Q: The target is the zinc-finger domain of a CDGSH-type protein from Actinomycetes: MTVTPCENGPLLLRGAFRLTTHEGEEIDPGRRTVALCRCGASAVKPFCDGSHKAIGFVAPSGAEVAPREDPPPDGAPT

The starting design is a 79-residue minibinder: SRYMKVRAIKRLIRREADRLVRRMGAKNLGYIYQILIAIAEDEVERLGLSPVDQNEAINHIEDVILEHRKEAARRAAAQ

This is the structural model for those sequences.
């Protein structure tokens, strides 16, 4: 299984995976490759519906911050 | 050639998007987007192309979906 963040777009899941609700119920995407919303604007969450292009969503394909590290400084604390 | 194959995939995507919108309606463009990803994946594999070529095809899918979304919005505004 792979997960690929598309530049300015969804998370692509390829290969063998299980998709579940936070209660553990199975979600059948009906497809072996699935695009999941990263932008928050999809009308069919958790699935991408292409809204990221309509709202001009910006996000890199790569990681901005490594997991379990402090976030980078973004200026003075408020 | 590779660019001929990618061009053929883009034509397939546009043809299938039009067909699916006619069958399912523009309200289902989110589901159509996911179906087109699967169609593109199958065709990329059949033509011996790479996942990078599929990512380019997915970008084209997203452009086509946006076009249909704008068209549907124009029709709704005209009613």
């Amino acid at each position: 299984m792979t997960v690929t963040p598309c530049e300015n777009g969804p998370l692509l899941l390829r290969g063998a995976f299980r998709l579940t609700t936070h209660e553990g119920e199975e979600i059948d995407p009906g497809r072996r490759t699935v695009a999941l919303c990263r932008c928050g604007a999809s009308a069919v969450k958790p699935f991408c519906d292409g809204s990221h292009k309509a709202i001009g969503f910006v996000a890199p394909s790569g990681a901005e911050v490594a997991p379990r590290e402090d976030p980078p400084p973004d200026g003075a604390p408020t | 050639s590779r660019y001929m194959k990618v061009r053929a995939i883009k034509r397939l995507i546009r043809r299938e998007a039009d067909r699916l919108v006619r069958r399912m309606g523009a309200k289902n463009l989110g589901y159509i987007y996911q179906i087109l990803i699967a169609i593109a994946e199958d065709e990329v594999e059949r033509l011996g192309l790479s996942p990078v070529d599929q990512n380019e095809a997915i970008n084209h899918i997203e452009d086509v979906i946006l076009e249909h979304r704008k068209e549907a919005a124009r029709r709704a505004a005209a009613q």

Where do they meet?

A: The binder's second and third helices face the target's strands around Leu12, Arg14, Thr33 and Ala35, its loops at Arg31–Arg32 and Phe47–Gly50, and a short helix bearing His52, Lys53 and Ala54. All structures and binding effects here are computed, not measured.

Q: The first mutant carries Q34V, E41D and N59L. Binder Gln34 hydrogen-bonds to the target backbone at Ala35 and Cys48, Glu41 engages target Arg32 and Thr33, and Asn59 bonds to target Lys53. Would these changes alter binding?

A: Yes, it is predicted to weaken, so the start remains the incumbent, the best design so far. The mutant cannot be placed reliably on the target. Valine and leucine side chains cannot hydrogen-bond, and aspartate has less reach, so any of the three could be responsible.

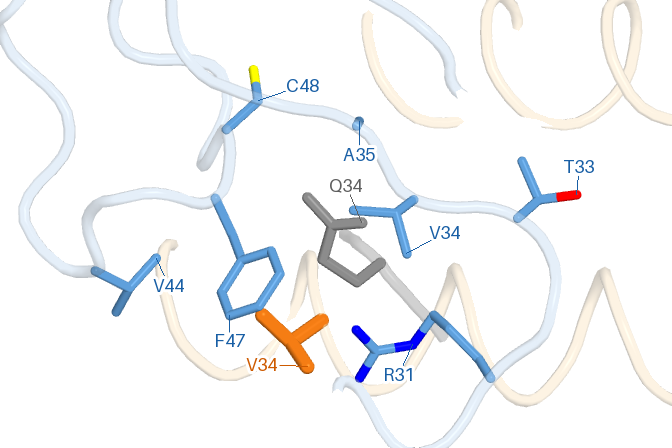
Q34V near target Ala35 and Cys48, with the old side chain gray, the new one orange and target residues blue. In every panel, a dashed line is a polar contact in that particular model; a bond that most other predictions lack is treated as absent in the text.

Q: Binder Tyr33, on the second helix, rests against target Ala35, Cys48 and Asp49. Is binding better after Y33I, or not?

A: Better, the prediction says, and this becomes the incumbent. Ile33 keeps the Cys48 and Asp49 contacts, while binder Gln34 and Leu66 gain contact with target Arg31 and Lys53, respectively. The smaller side chain may let its neighbours settle closer.

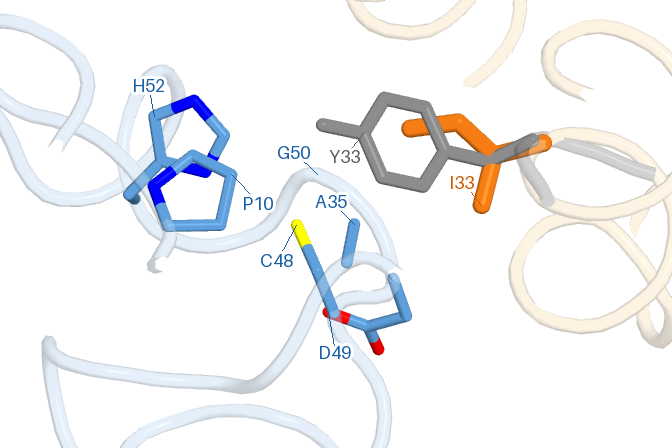
Y33I beside target Ala35, Cys48 and Asp49.

Q: Next come E41D, P51D and E62D. Glu41 pairs with target Arg32; on the third helix, Pro51 touches target Arg14, and Glu62 meets target His52 and Lys53. Where does this mutant land relative to the incumbent?

A: Below it in predicted binding. No dependable arrangement emerges, though shortening both glutamates could pull their charged ends away from their partners.

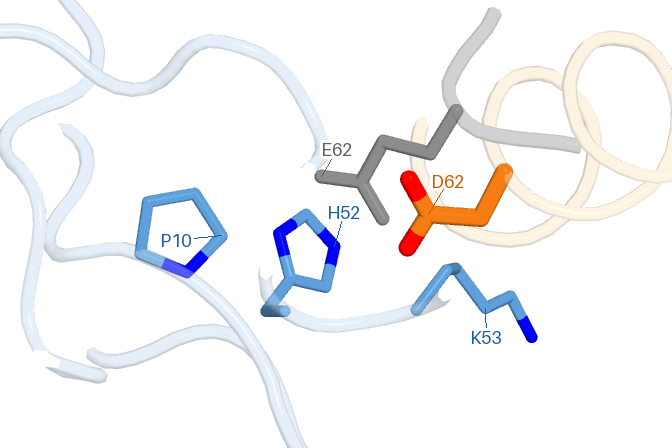
E62D with target Pro10, His52 and Lys53.

Q: Is E62D alone, shortening the side chain that hydrogen-bonds to target His52, likely to make the binder stickier?

A: No, likely less sticky. Its modelled placement is uncertain, but in this background the binder may need glutamate's extra methylene to reach the histidine.

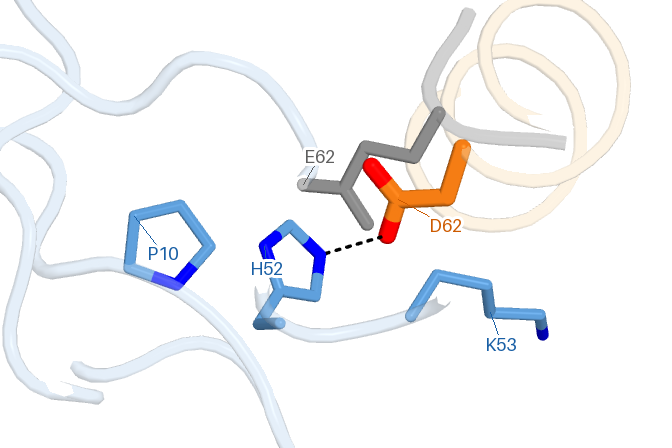
E62D beside target His52 and Lys53.

Q: Binder Glu41 forms a salt bridge with target Arg32 and a hydrogen bond with target Thr33. Does the E41A mutant bind less well than the incumbent?

A: Yes, far less well by prediction. There is no trustworthy structure, but alanine can make neither interaction, and this design seems to depend on them.

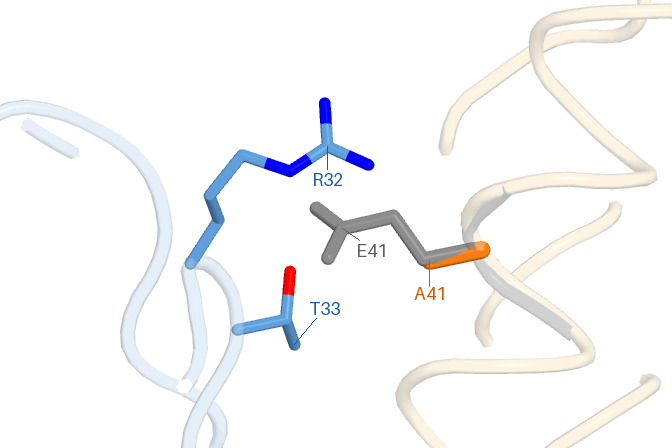
E41A, laid onto the earlier design's pose, near target Arg32 and Thr33.

Q: Binder Glu62 bonds to target His52, Asp63 pairs with target Lys53, and Arg69 bonds to the backbone of target Asp49. How would you categorise E62G, D63P and R69L together?

A: As strongly affinity-reducing in the prediction, with no clear docking geometry. Three polar side chains disappear, and adjacent glycine and proline probably destabilise the third helix.

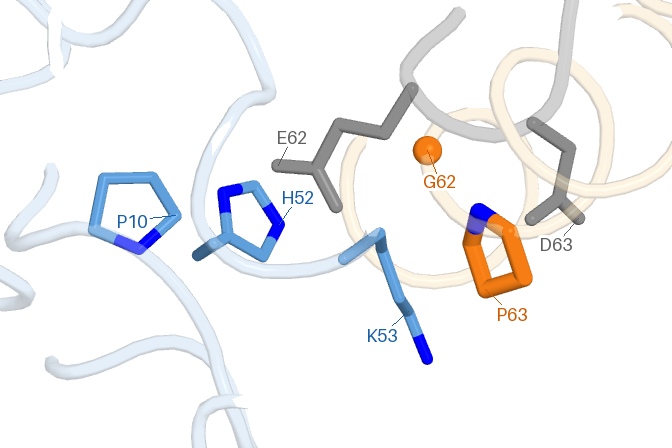
E62G and D63P opposite target His52 and Lys53.

Q: Now take I33Y, E41A and E62D. Ile33 touches target Cys48 and Asp49, Glu41 holds target Arg32 and Thr33, and Glu62 bonds to target His52. Would this mutant bind any differently?

A: Yes, it is predicted to bind far more strongly, and all three changes carry forward. Tyr33 lies against target Cys48, Asp49, Gly50 and His52, and Asp62 keeps the His52 bond. Binder Ala41 touches target Arg14, which gains a salt bridge from binder Asp42, and binder Ile37 trades target Thr33 for Ala35.

E41A and E62D each hurt alone alongside Ile33, so the changes appear to depend on one another. Perhaps shortening both glutamates lets the helices seat differently. No single change can take the credit.

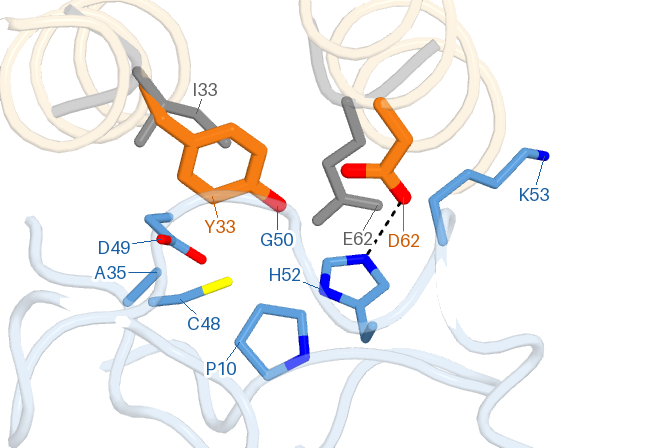
I33Y and E62D around target Cys48, Asp49, Gly50, His52 and Lys53.

Q: In this incumbent, Ala41 touches target Arg14, Ile58 touches target Cys6, and Asp62 bonds to target His52. Is binding better after A41R, I58Q and D62M?

A: No, it is computed to be far worse. Without a reliable complex, the reasons are guesses: arginine may repel Arg14, glutamine makes a nonpolar contact polar, and methionine gives up the carboxylate that accepts the hydrogen bond.

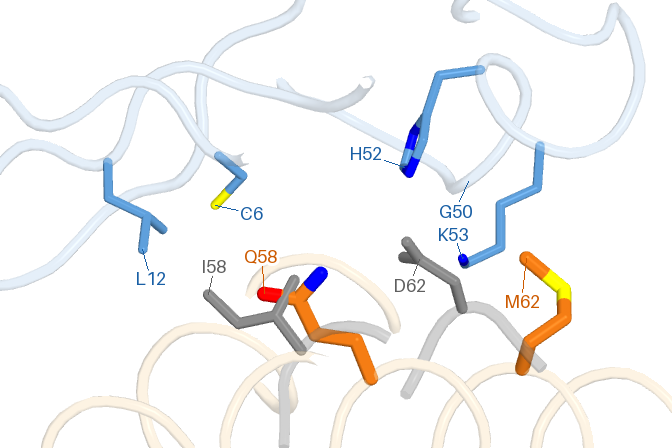
D62M and I58Q with target Cys6, Leu12, His52 and Lys53.

Q: Binder Tyr33 covers the target's Cys48–Gly50 loop, Gln54 touches target Leu12, and Asp62 holds target His52. Where does a mutant with Y33M, Q54L and D62E land?

A: Far below the incumbent in predicted binding, and its contacts are unresolved. Losing the ring may cost packing, and glutamate may now be too long, but neither effect is isolated.

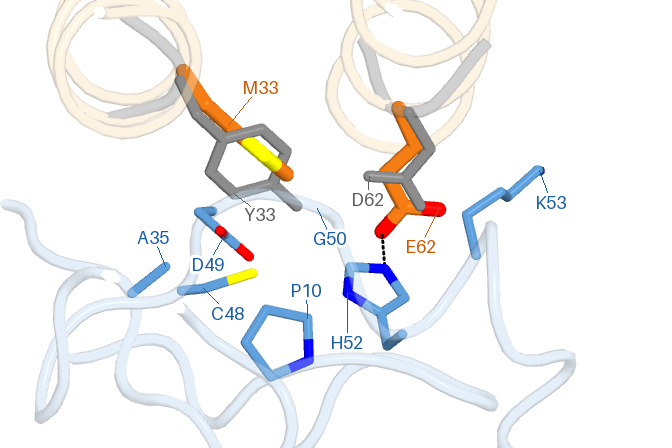
Y33M and D62E near target Cys48, Asp49 and His52.

Q: Is Y33H alone, putting a different ring against that loop and target His52, likely to make the binder stickier?

A: No, it is expected to be much less sticky. No convincing fit is found; histidine is smaller and more polar, and may cover this surface poorly.

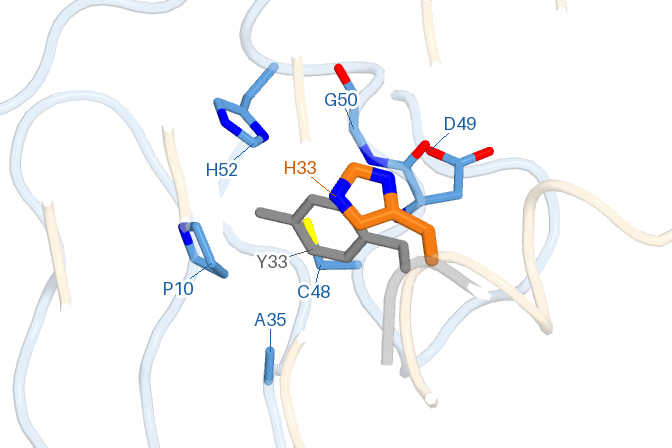
Y33H beside target Cys48, Asp49, Gly50 and His52.

Q: Y33L, A41M and Q54R replace residues touching that same loop, target Arg14 and target Leu12, respectively. Does this mutant bind less well?

A: No, about as well by prediction, and the incumbent stays. Leu33 retains target Cys48 and Asp49, Met41 reaches target Arg14 and Thr33, and Arg54 only grazes target Thr4. Methionine's added packing may offset the contacts lost elsewhere.

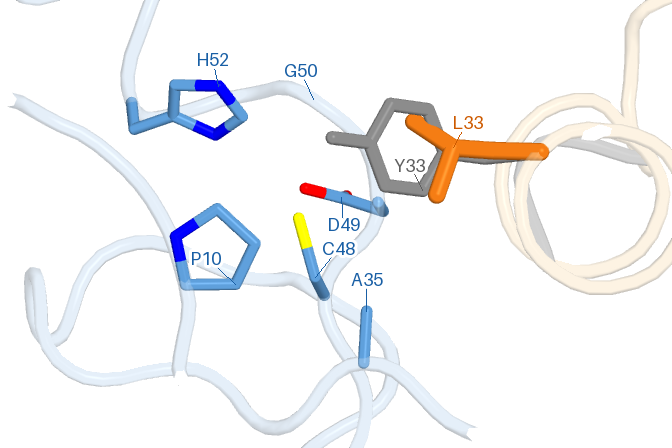
Y33L near target Cys48 and Asp49.

Q: Binder Asn28, in a loop, and His68, on the third helix, make no lasting target contact, while Ala38 brushes target Arg31 and Thr33. How would you categorise N28L, A38E and H68E?

A: As affinity-enhancing in the prediction, and all three join the incumbent. Glu38 lies against target Arg31 and Thr33, forming a salt bridge with the former and a hydrogen bond to the backbone of target Arg32. Binder Asn55 also gains a bond to the backbone of target Glu7. Leu28 and Glu68 stay off the interface, so an acid reaching this basic loop is a plausible explanation, though A38E is not tested alone.

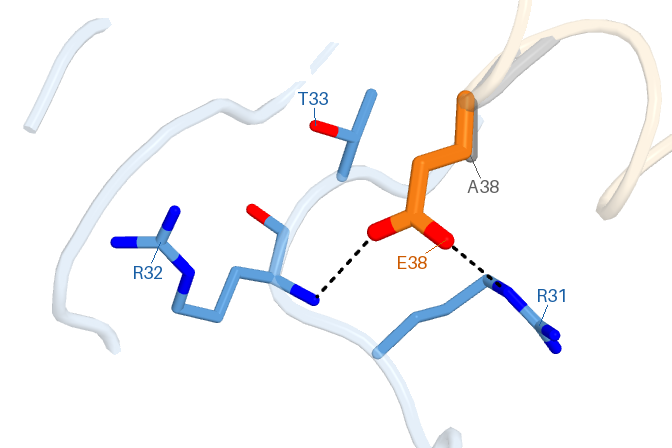
A38E with target Arg31, Arg32 and Thr33.

Q: Besides Glu38 on that loop, binder Asp42 pairs with target Arg14, and Leu66 touches target Ala54. Would E38P, D42N and L66P change binding?

A: Yes, it is predicted to be far weaker, with no settled position on the target. Prolines probably distort both contact helices, and the charges behind two salt bridges are gone.

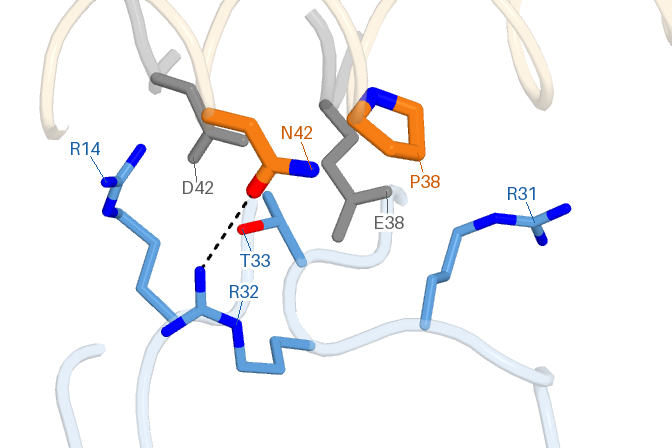
E38P and D42N near target Arg14, Arg31 and Arg32.

Q: Binder Gln34 bonds to the target backbone at Ala35 and Cys48, Glu38 grips target Arg31 and Arg32, and Gln54 touches target Leu12. Is binding better after Q34F, E38D and Q54M?

A: No, modelled binding is far worse. Phe34 touches target Pro29, Arg31, Val34 and Phe47 but makes no hydrogen bonds. Asp38 keeps the salt bridge without the backbone bond, and Met54 still meets Leu12. New packing apparently cannot replace the bonds to the target's backbone.

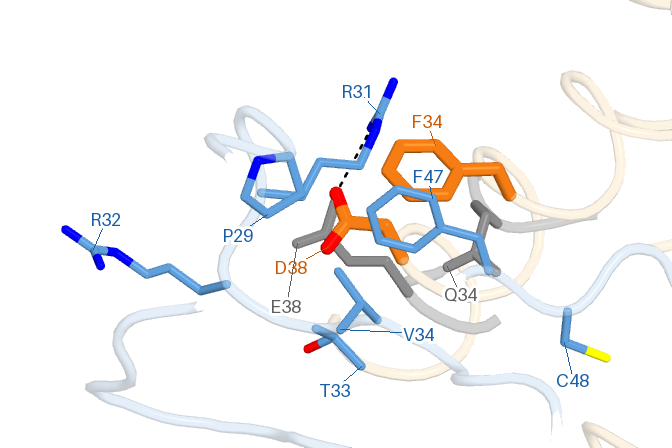
Q34F and E38D among target Pro29, Arg31, Val34 and Phe47.

Q: Next are E38G, A57I and N59R. Glu38 pairs with target Arg31, Ala57 has no regular partner, and Asn59 only skims target Glu7. Where does this mutant land?

A: Below the incumbent in predicted affinity. Arg59 gains a salt bridge with target Glu7, but neither Gly38 nor Ile57 holds a contact. The new pair probably fails to repay the loss of Glu38, and glycine may loosen the helix.

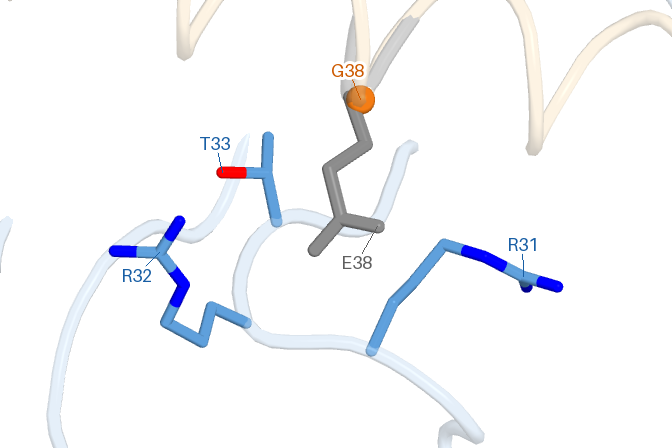
E38G beside target Arg31, Arg32 and Thr33.

Q: Binder Arg11, on the first helix, is off the interface, Glu38 holds the basic loop, and Gln54 touches target Leu12. Are R11K, E38G and Q54D likely to make the binder stickier?

A: No, far less sticky, by prediction. Lys11 stays clear, and Gly38 only brushes target Thr33. Asp54 pairs with target Arg14, but binder Ala41 and Asp42 lose that arginine, and binder Asp42 and Glu45 pair with target Arg32. The new acid may compete for Arg14, compounding the loss of Glu38.

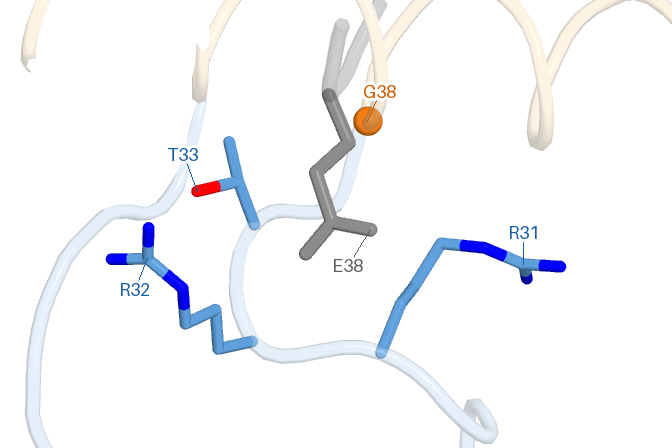
E38G opposite the target's Arg31–Thr33 stretch.

Q: Binder Gln34, Glu38 and Asn55 all bond to the target's backbone, Asn55 at Glu7. Does a mutant with Q34H, E38G and N55D bind less well?

A: Yes, far less well in the prediction, and the binder shifts. His34 bonds to the backbone of target Pro29 instead, Gly38 hardly reaches the target, and Asp55 loses contact. Binder Asp42 also loses its salt bridge to target Arg14, and Asp62 its bond to target His52. Removing several anchors together probably lets the helices slide.

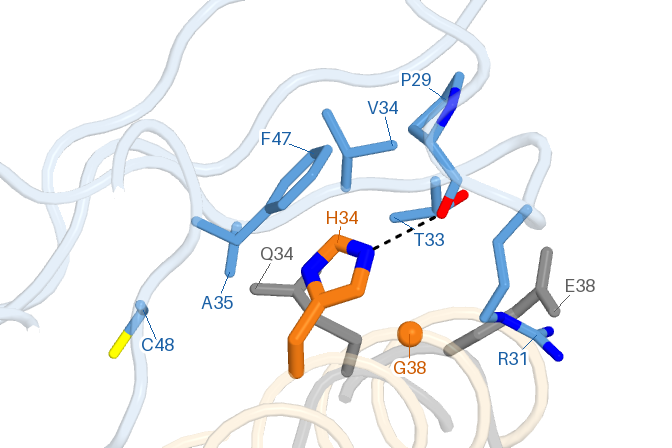
Q34H and E38G near target Pro29, Arg31, Val34 and Phe47.

Q: Which design is best overall?

A: The one carrying N28L, A38E, E41A, E62D and H68E relative to the start. It has a confidently modelled interface and is predicted to bind far better than the starting design: SRYMKVRAIKRLIRREADRLVRRMGAKLLGYIYQILIEIAADEVERLGLSPVDQNEAINHIDDVILEERKEAARRAAAQ

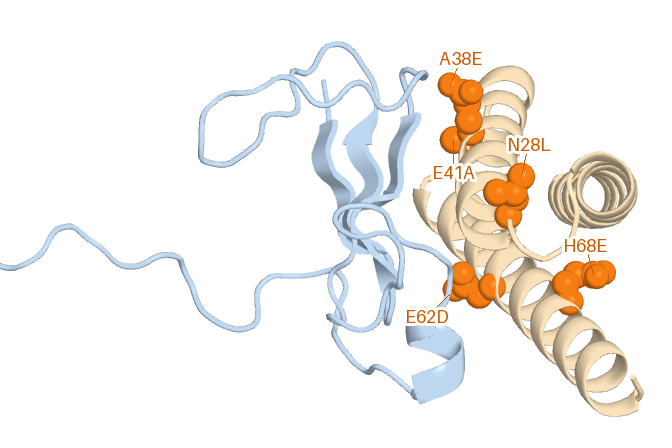
The final complex, with the target pale blue, the binder pale orange and side chains that differ from the start as orange spheres.

Q: What does this target want from a binder?

A: On the binder's second helix, the predictions favor Tyr33 over the target's Cys48–Gly50 loop, although isoleucine or leucine serves in some backgrounds, and Gln34 bonding to the target backbone at Ala35 and Cys48. They favor acids facing the target's arginines: Glu38 at Arg31, and Asp42 and Glu45 at Arg14.

On the third helix, the favored design sets Asp62 against target His52, Asp63 against Lys53, Arg69 against Asp49 and Asn55 against the Glu7 backbone. Nonpolar Ile58 and Leu66 cover target Cys6 and Ala54.

The predictions disfavor histidine at binder position 33, and mutants that put proline or glycine in the contact helices or give up the bonds to the target's backbone, though most of that evidence comes from combined changes. Side-chain length is best judged in context: binder Ala41 and Asp62 are favored together with Tyr33, yet each is disfavored alone with Ile33.